The target was a thioredoxin-dependent peroxiredoxin, an enzyme that reduces peroxides. The binder was a nanobody (VHH), directed at a site formed by helices and their neighbouring loops.

Target sequence: MKLIRHTTAAAILATLCLAAEVPQAGQPAPDFSLPSQEGPNVSLKQFHGKWVVLYFYPKDMTQGCTIEAHNFQQDLPKYTSANAVIVGVSVDSTDSHKEFCTKESLTFKLLADTDKKVVDSYGSLGSRGVASRNTFLIDPAGKIAKVWTGVNPGKHSEEVLAALGAMK

Starting nanobody: EVQLVESGGGLVQPGRSLTLSCAASGFSVSNAILGWYRQAPGKQRELVAAIHGGSIFYADSVKGRFTISRDNAKNSIYLQMNSLRPEDTALYYCARDVDDPDGDEEVWGQGTQVTVSS

Residues are numbered sequentially along each chain, not by an antibody scheme. All structures and mutational effects described here were computed predictions, not measurements.

The site centred on a helical stretch of the target containing Q63, G64, T66 and I67, flanked by loops carrying R128, R133 and N152 to G154. Binder residues I33, Y37, L47, A50, A95 and D97 surrounded target Q63. In CDR2, H52 and S55 met the target's N152 loop, while in CDR3, D97 and E105 paired with the two arginines. This design was the first reference, and each mutant was built on the reference of the moment and compared with it.

## Mutant 1: F57H

F57H, in CDR2, was predicted to be tolerated, leaving the reference unchanged. Phenylalanine had rested against target T66 and H70. Histidine kept T66 and exchanged the H70 contact for a hydrogen bond to target E104, while binder D97 lost its salt bridge to target R133. The gain and losses may have cancelled.

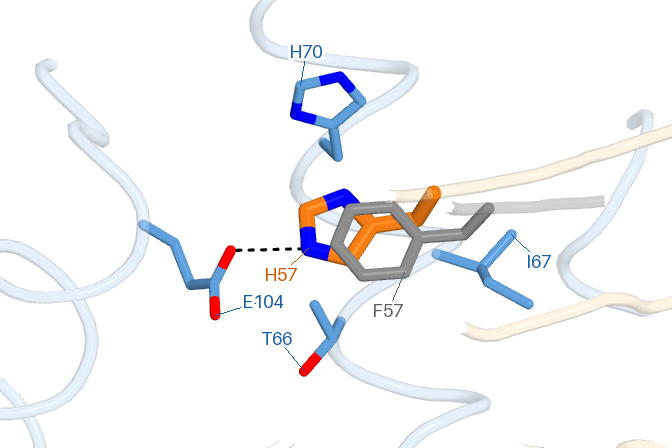
F57H beside target T66, I67, H70 and E104, with the old side chain in gray, the new one in orange and target residues in blue. The close-ups each come from a single predicted structure, whose polar contacts are dashed; the text counts only contacts that most of the models share.

## Mutant 2: E105D

The CDR3 mutation E105D was predicted to be harmless but brought no benefit, so it was not kept. Both acids formed a salt bridge with target R128, suggesting that this pairing could accommodate a side chain shorter by one methylene.

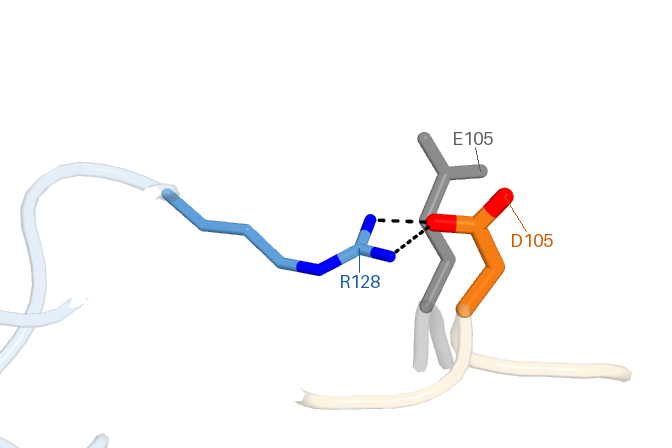
E105D with target R128.

## Mutant 3: F57Y/D104F

Together, F57Y/D104F were predicted to be advantageous, and this mutant became the reference. Y57 preserved the packing on target T66 and H70, and also touched and hydrogen-bonded to target E104, a natural partner for a phenolic hydroxyl. In CDR3, binder D104 had only grazed target R128, and F104 made no consistent contact. Binder P101 gained packing on target A131. The contacts pointed to Y57, but neither mutation was tested alone.

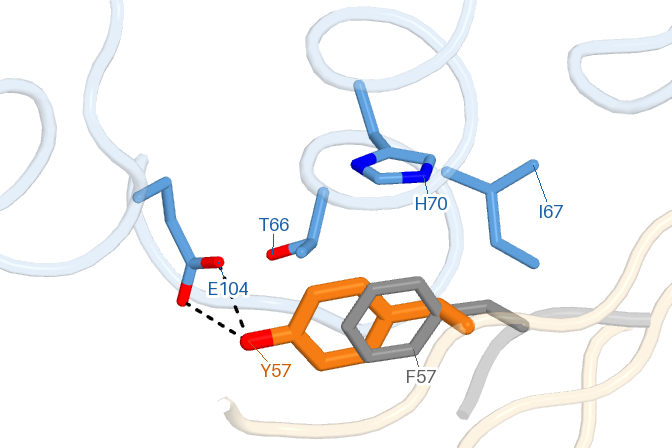
F57Y among target T66, I67, H70 and E104.

## Mutant 4: H52F

H52F, in CDR2, was predicted to be damaging and was dropped. Phenylalanine still lay against target N152 and P153, but lacked the ring nitrogens to hydrogen-bond with N152. Binder S55 also lost a hydrogen bond to target N71, and P101 lost contacts with target R128 and V130. A polar ring apparently suited this position better.

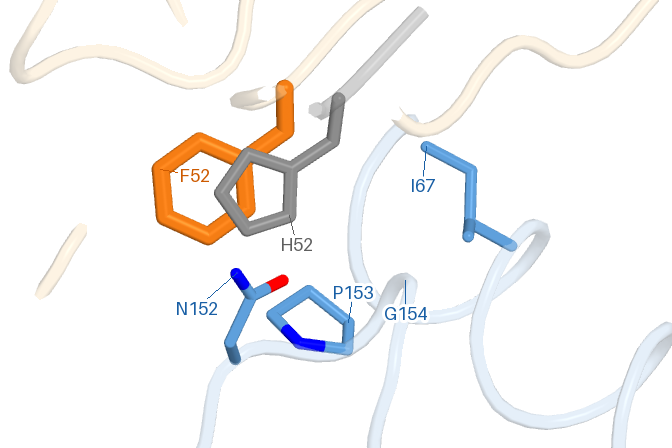
H52F near target I67, N152, P153 and G154.

## Mutant 5: I33Q/G35H

The CDR1 pair I33Q/G35H was predicted to be severely harmful, and the reference stood. I33 had packed against target Q63, G64 and P153, while G35 only brushed Q63. The mutant could not be placed reliably on the target, so its contacts were unknown. Added polarity at 33, added bulk at 35, or both could have been responsible.

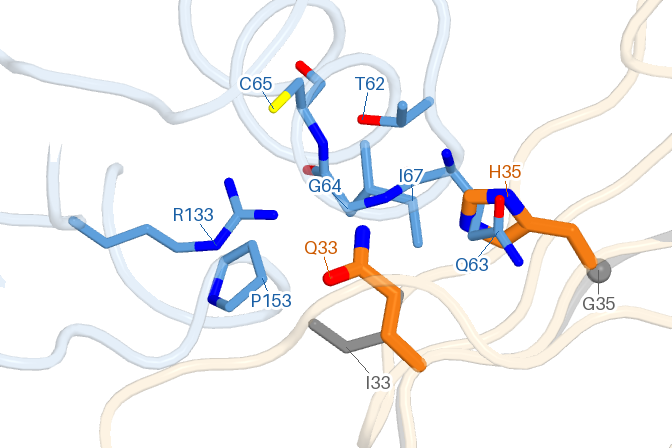
I33Q/G35H laid onto the earlier design's pose, near target Q63, G64, I67 and P153.

## Mutant 6: I33T

I33T was predicted to be harmful, so isoleucine stayed. Threonine retained the contact with target Q63 but no longer reached G64 or P153, and binder P101 lost its packing on target A131. The smaller, more polar side chain probably could not span the gap between the target's helix and its P153 loop.

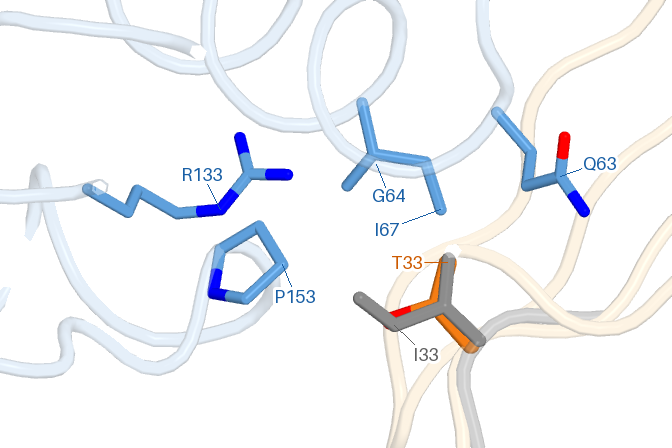
I33T with target Q63, G64, I67, R133 and P153.

## Mutant 7: Y57F/P101T

Y57F/P101T was predicted to be tolerated, without displacing the reference. F57 gave up the contacts with target E104. In CDR3, P101 had packed on target P58 and V130 to S132, with a backbone hydrogen bond to R128; T101 instead bonded to the backbone of target G150.

Binder I33 and D100 gained hydrogen bonds to target Q63 and S132, respectively, while D97 lost one to the Q63 backbone and D102 lost those to target S127. The even result may have concealed opposing effects of the two mutations.

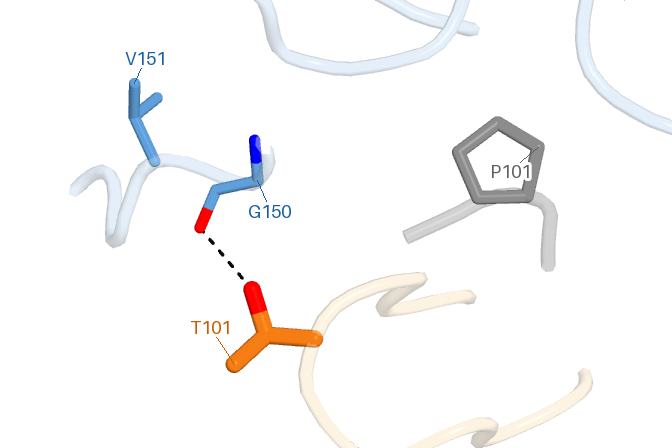
P101T near target G150 and V151, with the old binder laid onto the new pose.

## Mutant 8: D97P

In CDR3, D97P was predicted to be strongly damaging and was discarded. Aspartate had hydrogen-bonded to target T62 and the backbone of Q63 and G64, and formed a salt bridge with R133. Proline kept only the packing on Q63, and binder P101 lost its backbone bond to target R128. Besides lacking a polar side chain, proline restricts the backbone and may have distorted the base of the loop.

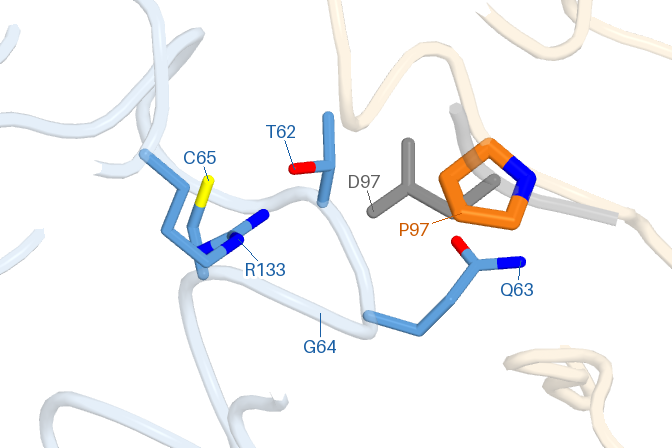
D97P beside target T62, Q63, G64, C65 and R133.

## Mutant 9: P101Y

P101Y was predicted to be helpful and was carried into the reference. Tyrosine packed on target G150, replacing proline's contacts with P58, R128 and V130 to S132. Hydrogen bonds elsewhere shifted as in mutant 7, with gains at binder I33 and D100 and losses at D97 and D102. Removing proline may have let CDR3 settle differently, although the contacts alone did not explain the improvement.

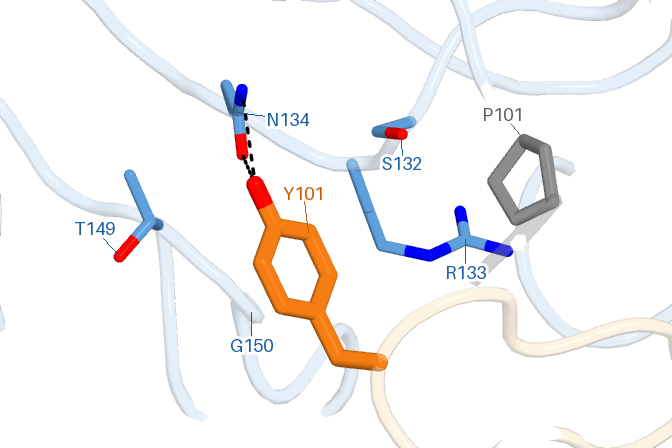
P101Y near target S132, R133, N134, T149 and G150, with the old binder laid onto the new pose.

## Mutant 10: G35H

On its own, G35H was predicted to be severely damaging, and glycine was retained. G35 had lain at the edge of contact with target Q63, whereas the mutant had no reliable binding geometry. Histidine was therefore sufficient for a large loss without I33Q, plausibly because it crowded the space that received Q63.

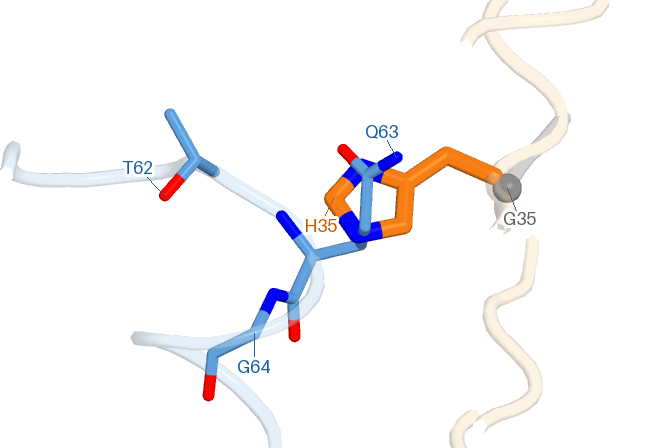
G35H laid onto the earlier design's pose, with target T62, Q63 and G64.

## Mutant 11: E106Q

The CDR3 mutation E106Q was predicted to be advantageous, giving a new reference. Glutamate had made no stable target contact, but glutamine packed on target T62 and hydrogen-bonded to Q63. An amide can donate hydrogen bonds where a carboxylate cannot, which may explain the preference.

Binder D97 and D102 gained hydrogen bonds to target Q63 and S127, and binder D99 a salt bridge to target R133. In exchange, binder I33, D100 and Y101 lost contacts with target G64, S132 and G150, respectively.

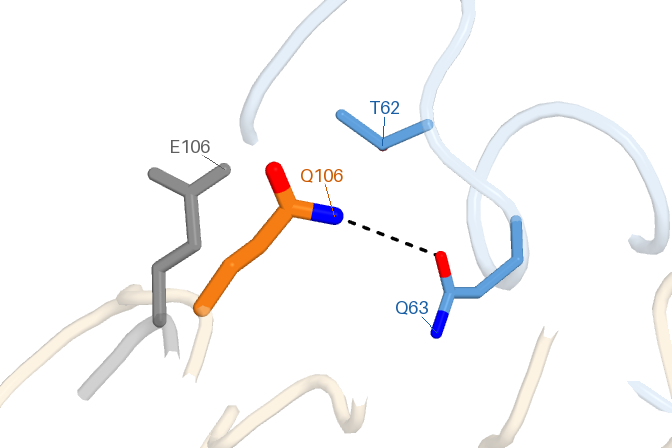
E106Q beside target T62 and Q63.

## Mutant 12: S55L

S55L, in CDR2, was predicted to be harmful and was not adopted. Both residues touched target G154, but only serine hydrogen-bonded to its backbone. Binder H52 also lost its packing on target N152. This stretch of target backbone seemed better served by a small hydroxyl than by hydrophobic bulk.

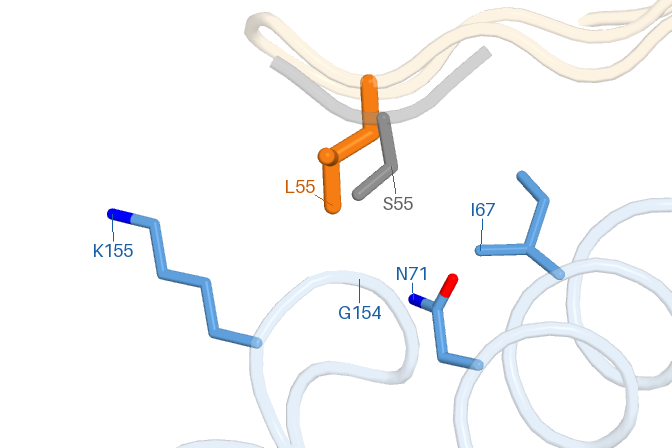
S55L near target I67, N71, G154 and K155.

## Mutant 13: G35H

Repeated on the reference that now carried Q106, G35H was again predicted to be very harmful and was rejected. Glycine's marginal contact with target Q63 once more gave way to a complex that could not be modelled with confidence, consistent with a lack of room at this position.

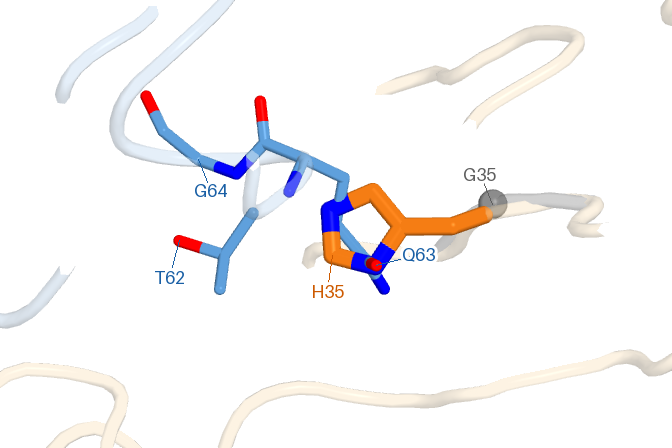
G35H placed on the earlier design's pose, beside target T62, Q63 and G64.

## Mutant 14: F104T

F104T was predicted to be damaging, so phenylalanine remained. Although it had no consistent partner when introduced, binder F104 by now rested on target P58, K59 and T62. Threonine reached only P58. Binder D102 also lost its backbone bond to target S127, and Q106 its packing on target T62. The broad ring probably covered this loop better and supported its neighbours.

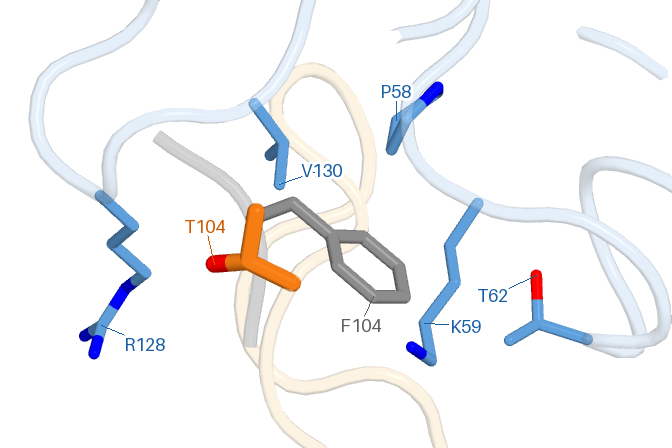
F104T with target P58, K59, T62, R128 and V130.

## Mutant 15: D97Y

D97Y was predicted to be helpful and joined the reference. At this stage aspartate contacted target Q63 and the G64 backbone, but no longer paired with R133. Tyrosine packed along target T62, Q63 and G64 and hydrogen-bonded to R133. Unlike proline, it offered both a broad surface and a polar tip, and the charge may have been dispensable with binder D99 engaging the arginine.

Binder I33, Y37 and D99 gained contacts with target G64, M61 and P58, respectively. The backbone bonds from binder I33 to target Q63 and D102 to S127 were lost, as was H52's packing on target N152.

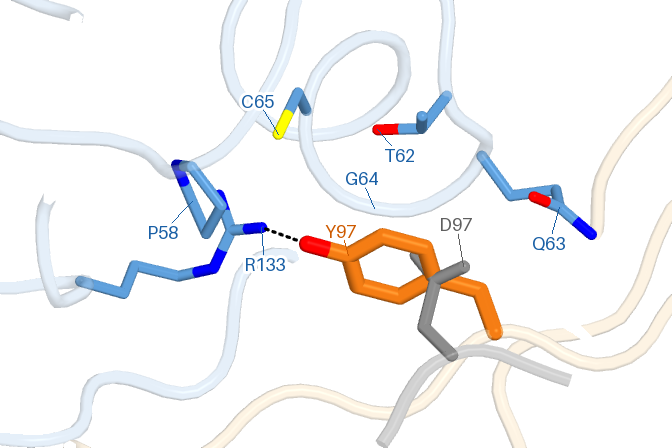
D97Y among target P58, T62, Q63, G64 and R133.

## Mutant 16: L34T

In CDR1, L34T was predicted to be harmless, and the reference did not change. Leucine and threonine each made only glancing contact with target Q63. This side chain probably pointed into the nanobody, away from the interface.

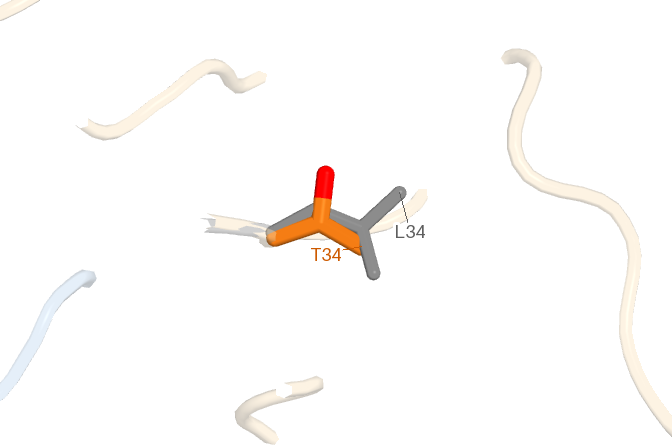
L34T, with no target residue close enough to be drawn.

## Mutant 17: G103R

G103R, in CDR3, was predicted to be highly damaging and was not kept. Glycine had lightly touched target R128 and V130, and the mutant yielded no trustworthy pose. Arginine may have crowded the site, repelled R128 or disfavoured a turn that relied on glycine's flexibility.

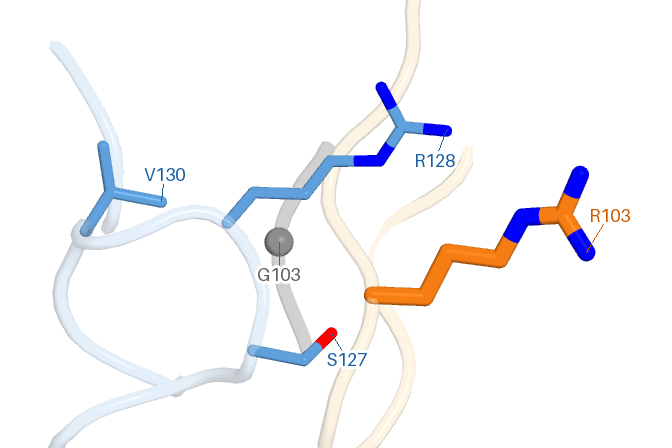
G103R near target S127, R128 and V130.

## What the predictions favored

The best design was mutant 15, which carried F57Y/D97Y/P101Y/D104F/E106Q. It was predicted to be far better than the start, with a confidently modelled interface.

Final sequence: EVQLVESGGGLVQPGRSLTLSCAASGFSVSNAILGWYRQAPGKQRELVAAIHGGSIYYADSVKGRFTISRDNAKNSIYLQMNSLRPEDTALYYCARYVDDYDGFEQVWGQGTQVTVSS

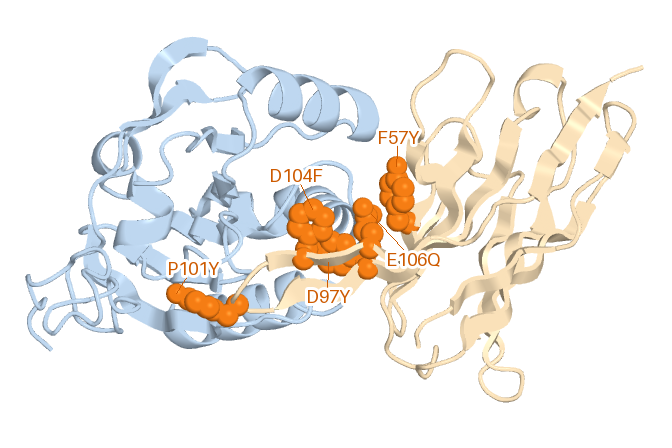
The final complex, with the target in pale blue, the binder in pale orange and side chains that differ from the start as orange spheres.

The predictions favored a binder that enclosed target Q63, using nonpolar I33, L47 and A50 for packing, and Y37, Q106 and the A95 backbone for hydrogen bonds. Tyrosines at binder positions 57 and 97 lay against the helix while reaching the target's charged E104 and R133. At the target's P153 and G154, the preferred partners were a polar ring at 52 and a small hydroxyl at 55.

In the rest of CDR3, the favored design combined aromatic and acidic residues. F104 covered target P58, K59 and V130, while Y101 finally packed on target G126 and S132 and bonded to the backbone of G123 and L125. Binder D99 and D100 paired with target R133 and R128, and D102 hydrogen-bonded to target S127 and R128.

The changes to avoid, according to the predictions, were bulky replacements for binder G35 or G103, proline at 97, smaller polar residues at 33 or 104, and purely hydrophobic side chains at 52 or 55.